# A helical minibinder on a YbaK domain protein

The surface we are looking at is made of strand edges and loops, with a few helical residues around them, and it mixes exposed backbone, hydrophobic side chains and positive charges. It belongs to a YbaK/proline-tRNA ligase associated domain protein from Eubacteriales, and an 85-residue minibinder covers it with its first and third helices.

The target sequence: MGKKEDVYALLDAKGVAYETIEHEEVFTIEDMEKIGICSRGNVCKNLFLRNGSGKRHFLVCVQKDKTVDLKQLGALLGSRMSFASAERLRKHLGLTPGAVTPLGVLNDKNAEVEVVIDQDLAGEMPLGVHPCENTATVFLSFADLRRLIEEHGNPITCCKL

The starting binder: NEFEEIIFLLNMLDMLFDMLDMLEYLFKQGRLSEAYYYYNFIRKNVKYVIKKSSGISNKQEKKDLLEQAKDIEKELKKIYKKYKQ

Here is the predicted structure of the unmutated complex.
Amino acid sequence: MGKKEDVYALLDAKGVAYETIEHEEVFTIEDMEKIGICSRGNVCKNLFLRNGSGKRHFLVCVQKDKTVDLKQLGALLGSRMSFASAERLRKHLGLTPGAVTPLGVLNDKNAEVEVVIDQDLAGEMPLGVHPCENTATVFLSFADLRRLIEEHGNPITCCKL
Amino acid sequence: NEFEEIIFLLNMLDMLFDMLDMLEYLFKQGRLSEAYYYYNFIRKNVKYVIKKSSGISNKQEKKDLLEQAKDIEKELKKIYKKYKQ
């Protein structure tokens, strides 16, 4: 599962309501803003992190304009947090650096990546995330995203970041 | 561009992090010629990462890169002191 069409097929099979916008390749939130899709929903900023030993990996989802304090996050999660390499991202989630998304947990065969979602994303506005490729954005409810992650089996925490 | 430079530096840090485990293993096995090769490689390249990271404009990513590099330097010194002579 590394193609956006495979993601769409899965969402369809699970009866998830979603809207998709196809667009040119984007790498940053600034790129997303320039192509005008941020007004269509609550676009997420997604960080792929590791702990100090490198044995635990975290996918942290926040609102696009939020700066995550890695020290405070580390205190919450019990270990100092560092940005993970592109190689770790590919290995654990099958993703490239421009395509980080919570939907990447569908590629995490052992459900080892720990997902942390900022509770500010738990509103009524649909969340905008990549379908494992940075040439599209999927808008779906927080409830459906959380359910997909829980059903896949990854640990998930929703808290104030 | 800076996006690609950050990716490269993070990959280097990950490689150097893994090499620290190999360095300690080589010292424990008495394979000193190989151990000193790893030691010098890590020392040289972590200094390179620090230099390049100092030029990164994104404050959060710069801070993270420098912290990871400093962790490698600290562990490198700890291993070297433990096993030299």

Every structure and outcome here is computed, and none is measured. We compare each mutant with the reference, the best design so far, beginning with the starting binder.

## The strand edge and its neighboring loops

We begin with D64N, in helix 3, which ranks far lower than the reference. The binder's D64 lies against target S82 and F83 and hydrogen-bonds to the F83 backbone. Asparagine keeps only the packing on F83, and binder Q60 and F17 lose contacts too. A new salt bridge from binder D18 to target R88 apparently cannot compensate.

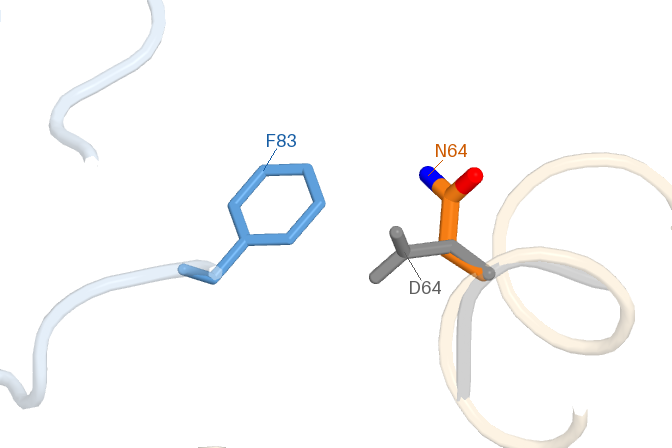
D64N beside target F83, with the old binder overlaid on the new pose; in close-ups, old side chains are gray, new ones orange and target residues blue. Throughout, dashed lines are the polar contacts of just the one model drawn; the text counts only contacts that most of the models share.

I7L/Q60E scores far below the reference. In helix 1, leucine touches target P97 as isoleucine does. In helix 3, glutamate trades glutamine's contacts with target V68 and F83 for contacts with L70, and comes close to the target's D69. Repulsion may contribute, but this pair cannot separate the two substitutions.

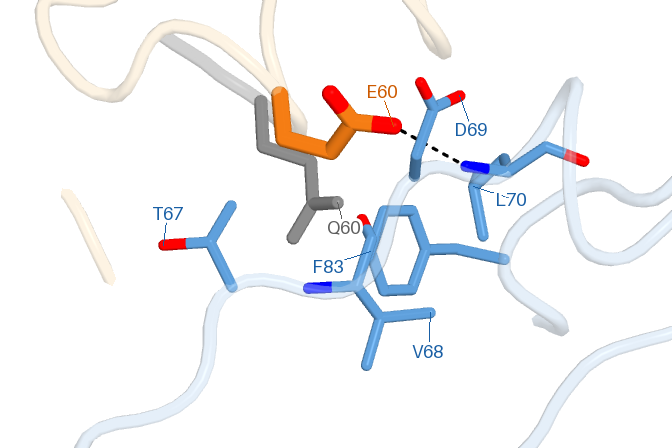
Q60E with target T67, V68, D69, L70 and F83.

D14Q, in helix 1, is strongly disfavored by the calculation. The aspartate hydrogen-bonds to target S85 and forms a salt bridge with R88. Glutamine is longer and uncharged, so it cannot make that bridge, and the mutant yields no reliable placement on the target.

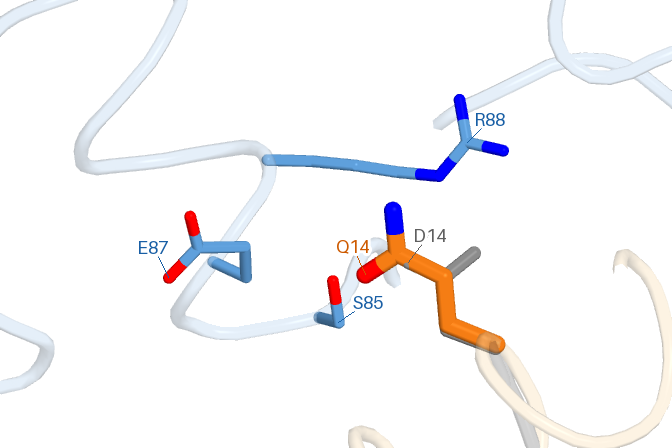
D14Q overlaid on the earlier pose, near target S85, E87 and R88.

D14E/F17N/D64Y is predicted to destabilize the complex greatly. It lengthens the acid facing target R88, removes the ring resting on S53, and puts a bulky tyrosine by F83. No dependable pose emerges, and any of the three could be responsible.

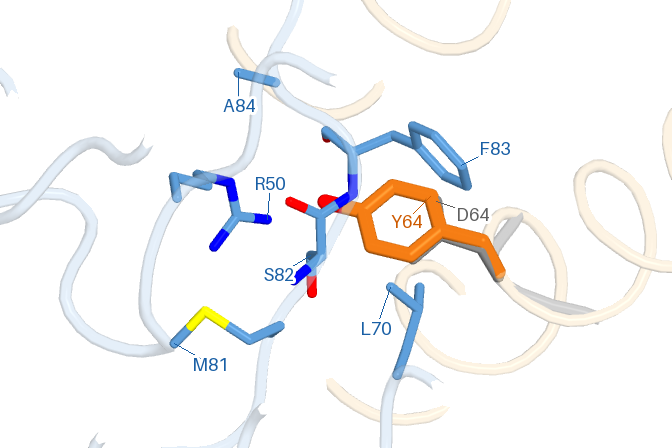
D64Y overlaid on the earlier pose, among target R50, L70 and M81 through A84.

With N11H/F17Y/Q60S, the design ranks far lower. Binder N11 and Q60 normally hydrogen-bond to the target backbone at A86 and V68. Histidine and serine may have the wrong shape or reach for those bonds, but the pose is too uncertain to tell, or to judge the tyrosine.

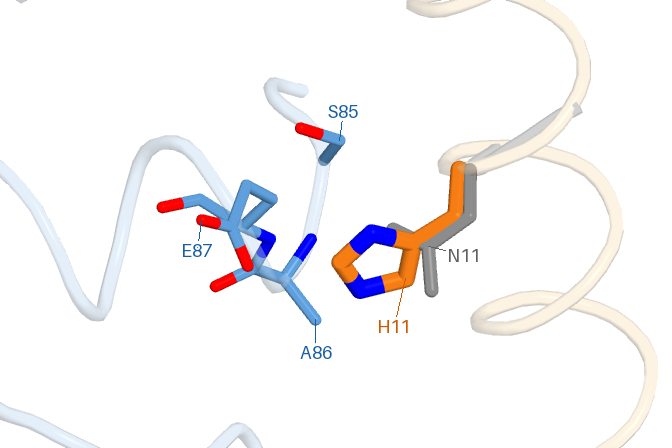
N11H overlaid on the earlier pose, by target S85, A86 and E87.

Q68M, in helix 3, scores far below the reference. Glutamine's amide hydrogen-bonds to target R50 and the F83 backbone. Methionine has similar length without the amide, which may be why the model cannot settle on a binding pose.

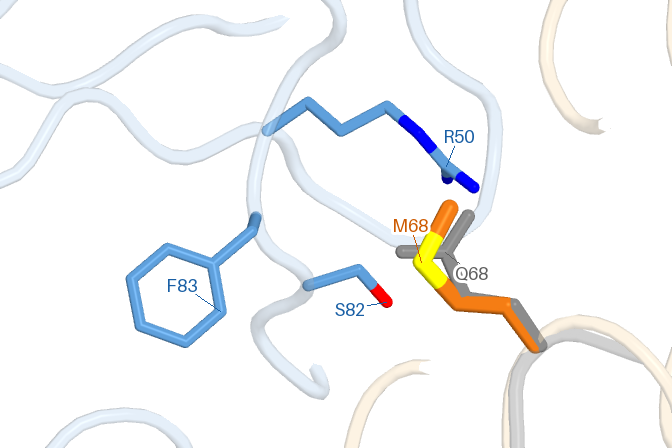
Q68M overlaid on the earlier pose, facing target R50, S82 and F83.

For I7K/D18R/Q60D, the calculation predicts a large destabilization. The mutant places charge at the hydrophobic contact with target P97, an arginine near target R88, and a short acid by V68. Each is a plausible cost, though there is no trustworthy pose to inspect.

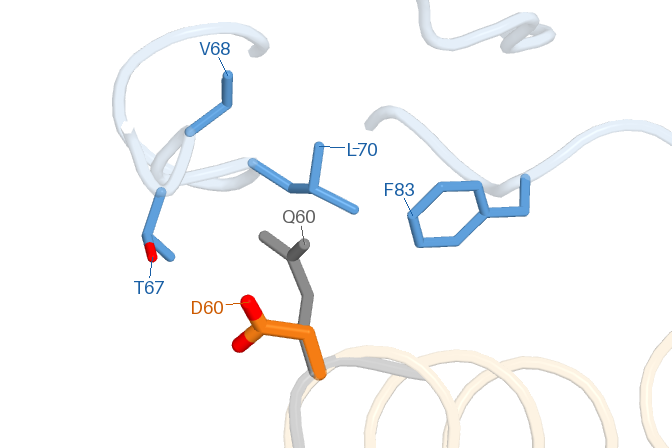
Q60D overlaid on the earlier pose, near target T67, V68, L70 and F83.

I7L alone ranks far lower. Leucine still meets target P97, while binder D14 and F17 lose their packing on target R88 and S53. Moving a side-chain branch may nudge the helix, but the local contact does not explain so large a drop.

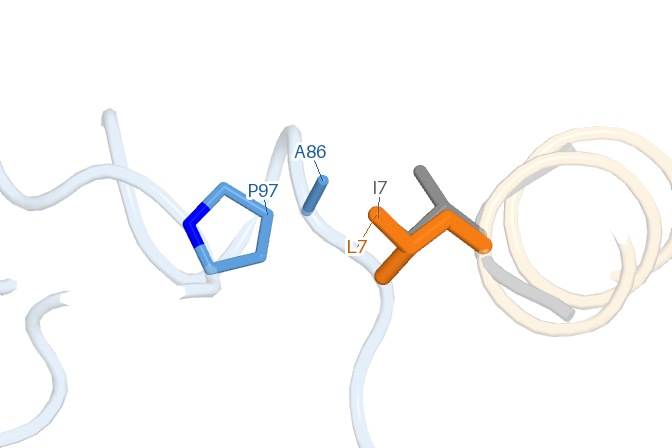
I7L with target A86 and P97.

Q68S is heavily disfavored. The short serine only grazes target S82 and F83, and glutamine's hydrogen bonds disappear. The binder also shifts: its D14 gains bonds to target R50 and the S85 backbone, while its F17 and Q60 lose their contacts.

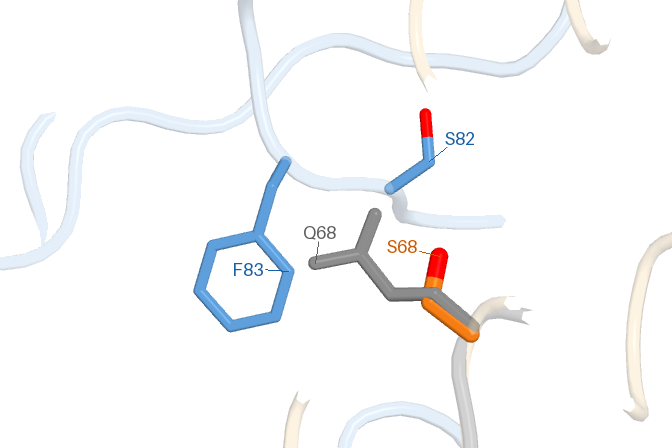
Q68S by target S82 and F83, with the old binder overlaid on the new pose.

## The basic rim and the patch around target L70

N11D/D71E scores about level with the reference, so we keep the starting binder. Aspartate preserves the bond to the target's A86 backbone and adds packing on S85. Glutamate, in helix 3, keeps the salt bridge to target R80 and also lies along it. The pose shifts as in the previous mutant, and gains and losses seem to balance.

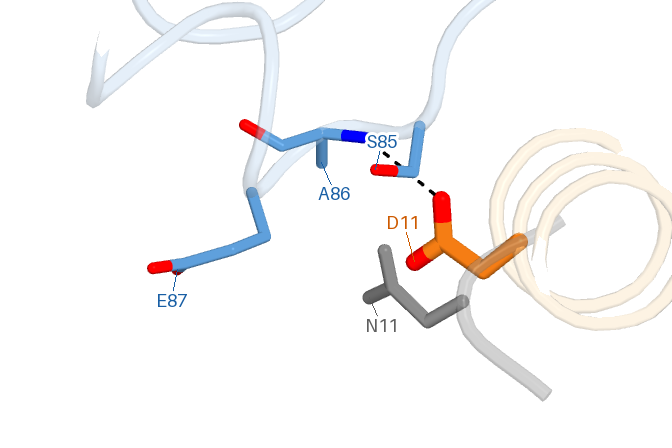
N11D next to target S85, A86 and E87.

E67Y ranks higher and becomes the reference. This helix 3 glutamate scarcely reaches target R80, whereas tyrosine packs against target L70 and K71. An aromatic ring suits both a leucine and the hydrocarbon stem of a lysine. The same shift toward target R50 appears again. Since that shift also accompanies lower and unchanged rankings, the ring's packing is the likelier source of the gain.

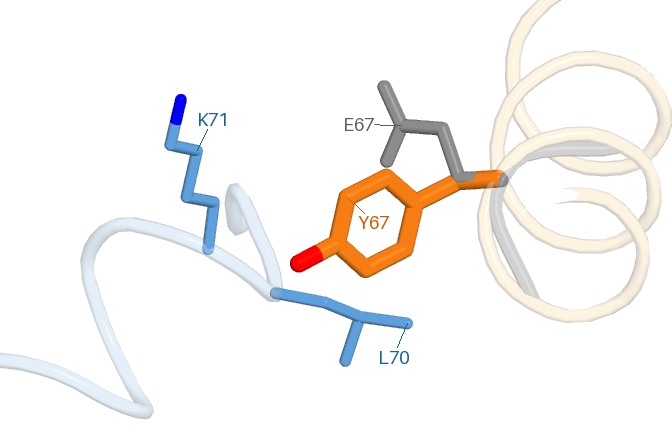
E67Y against target L70 and K71, with the old binder overlaid on the new pose.

Adding L10I/N11D is predicted to stabilize the complex, and we carry both forward. Isoleucine maintains helix 1's hydrophobic contact with target F83. Aspartate again holds the A86 backbone and adds contact with S85. That is the visible gain, but neither substitution is tested alone.

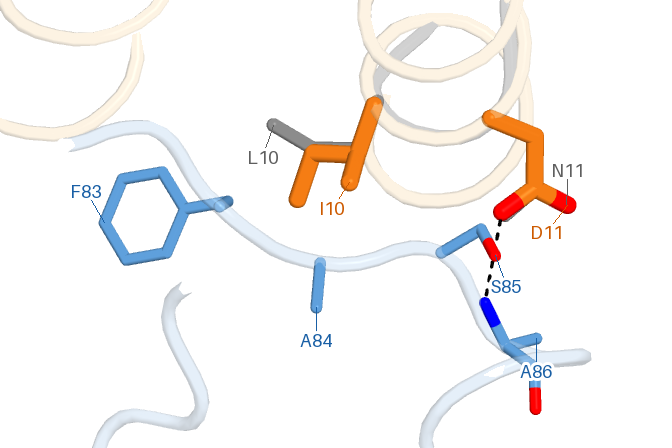
L10I and N11D along target F83, A84, S85 and A86.

## Along helix 1

F3P/D11F scores far below this reference. Binder F3 covers target F27, P97 and G98, and proline makes no lasting contact there. At position 11, phenylalanine cannot hydrogen-bond to the A86 backbone and merely brushes S85. The mutant gives up a hydrophobic contact and a polar one together, and either loss could matter.

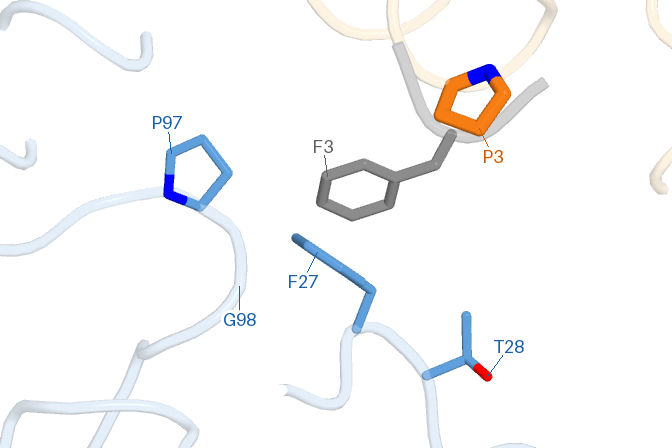
F3P opposite target F27, T28, P97 and G98.

## The face of helix 3

Q60E/D64N/D71E is favored by the calculation and becomes the reference. Binder Q60 is by now hardly in contact, while E60 forms a salt bridge with target K45, packs on T67 and V68, and hydrogen-bonds to the V68 backbone. N64 keeps its packing on target L70 and F83 and adds backbone bonds at V68 and L70, plausibly because an amide can donate as well as accept. E71 touches target R80 but loses the salt bridge.

Notice that D64N alone, and Q60E paired with I7L, rank far lower on the starting binder. The shifted pose or the accompanying substitutions may give them different partners here, so the credit goes to the set.

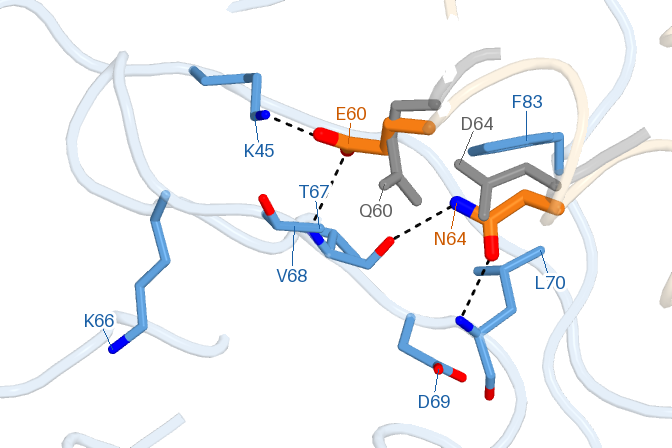
Q60E and D64N with target K45, K66 through L70, and F83.

M15E/Q68S leaves the ranking essentially unchanged and is not kept. Binder position 15, in helix 1, has no persistent target contact as either residue. Serine gives up glutamine's packing on target L70 and S82 and its bond to the F83 backbone. Perhaps the added contacts along helix 3 now make that loss tolerable.

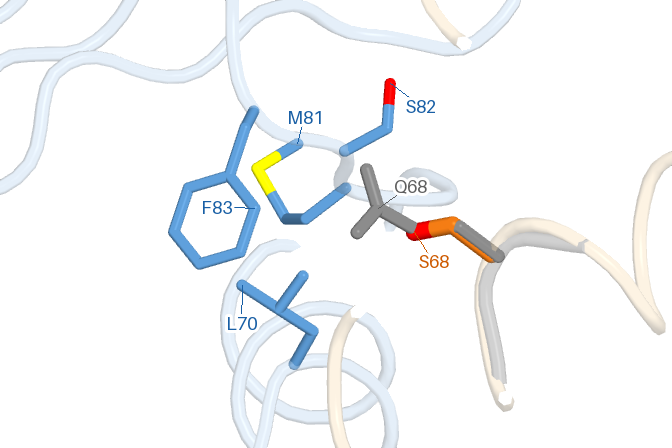
Q68S near target L70, M81, S82 and F83.

E61Y scores about the same as the reference, which stays in place. Tyrosine turns a glancing contact with target F83 into packing, and binder L65 joins in. Covering more of that ring brings no predicted benefit, and the contacts do not say why.

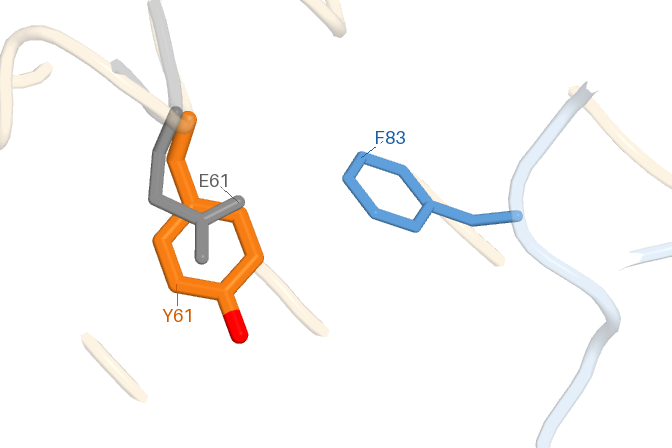
E61Y beside target F83.

I7L/L13I/Q68S is neither favored nor disfavored, and we leave it aside. Leucine still meets target P97, binder position 13 stays off the interface, and serine again loses the F83 backbone bond. Binder D11 also loses its packing on S85. Two substitutions that are each very costly on the starting binder are thus tolerated in this combination.

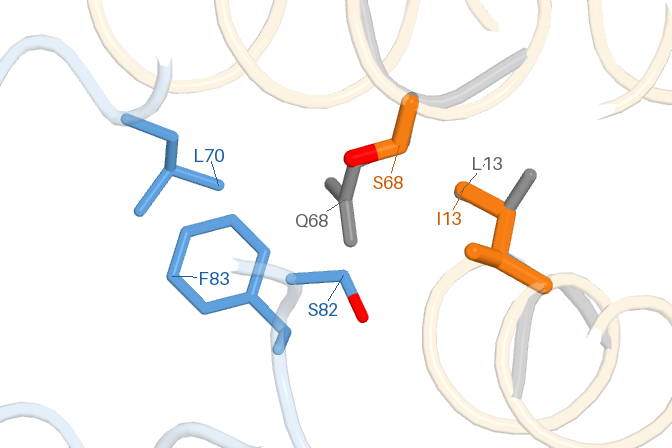
L13I and Q68S, with target L70, S82 and F83.

## The whole interface

The best design carries L10I/N11D/Q60E/D64N/E67Y/D71E. It ranks far higher than the starting binder, and its interface is predicted with confidence.

Its sequence: NEFEEIIFLIDMLDMLFDMLDMLEYLFKQGRLSEAYYYYNFIRKNVKYVIKKSSGISNKEEKKNLLYQAKEIEKELKKIYKKYKQ

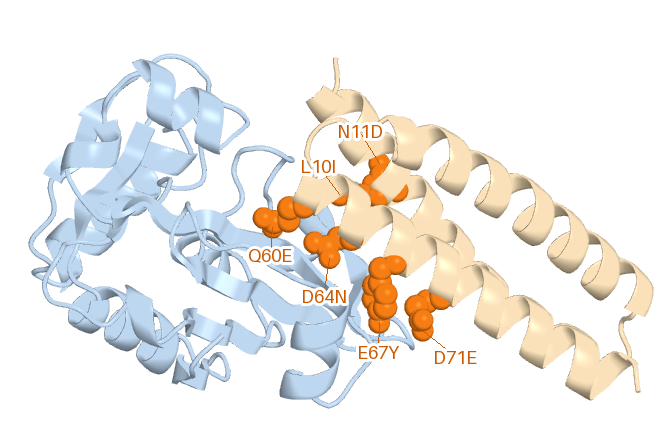
The final complex, with the target pale blue, the binder pale orange and side chains that differ from the start as orange spheres.

So what does this target want? On helix 1, the predictions favor hydrophobic side chains where binder F3 and I7 meet target P97 and I10 meets F83. They favor a small hydrogen-bonding residue, D11, at the target's A86 backbone, and the acids D14 and D18 facing target R50 and R88.

On helix 3, they favor an aromatic ring at position 67 over target L70 and K71. In that setting, the preferred combination includes E60 reaching target K45 and N64 bonding to exposed backbone. Binder Q68 holds the F83 backbone, and matters more in the starting design than in the refined one.

The calculations argue against replacing binder D14 with a neutral residue, and against stripping away the contacts of positions 3 and 11 together. They give no reward for extra bulk at position 61. Even conservative substitutions need to be judged in the design that will carry them, because their predicted effects change with the rest of the interface.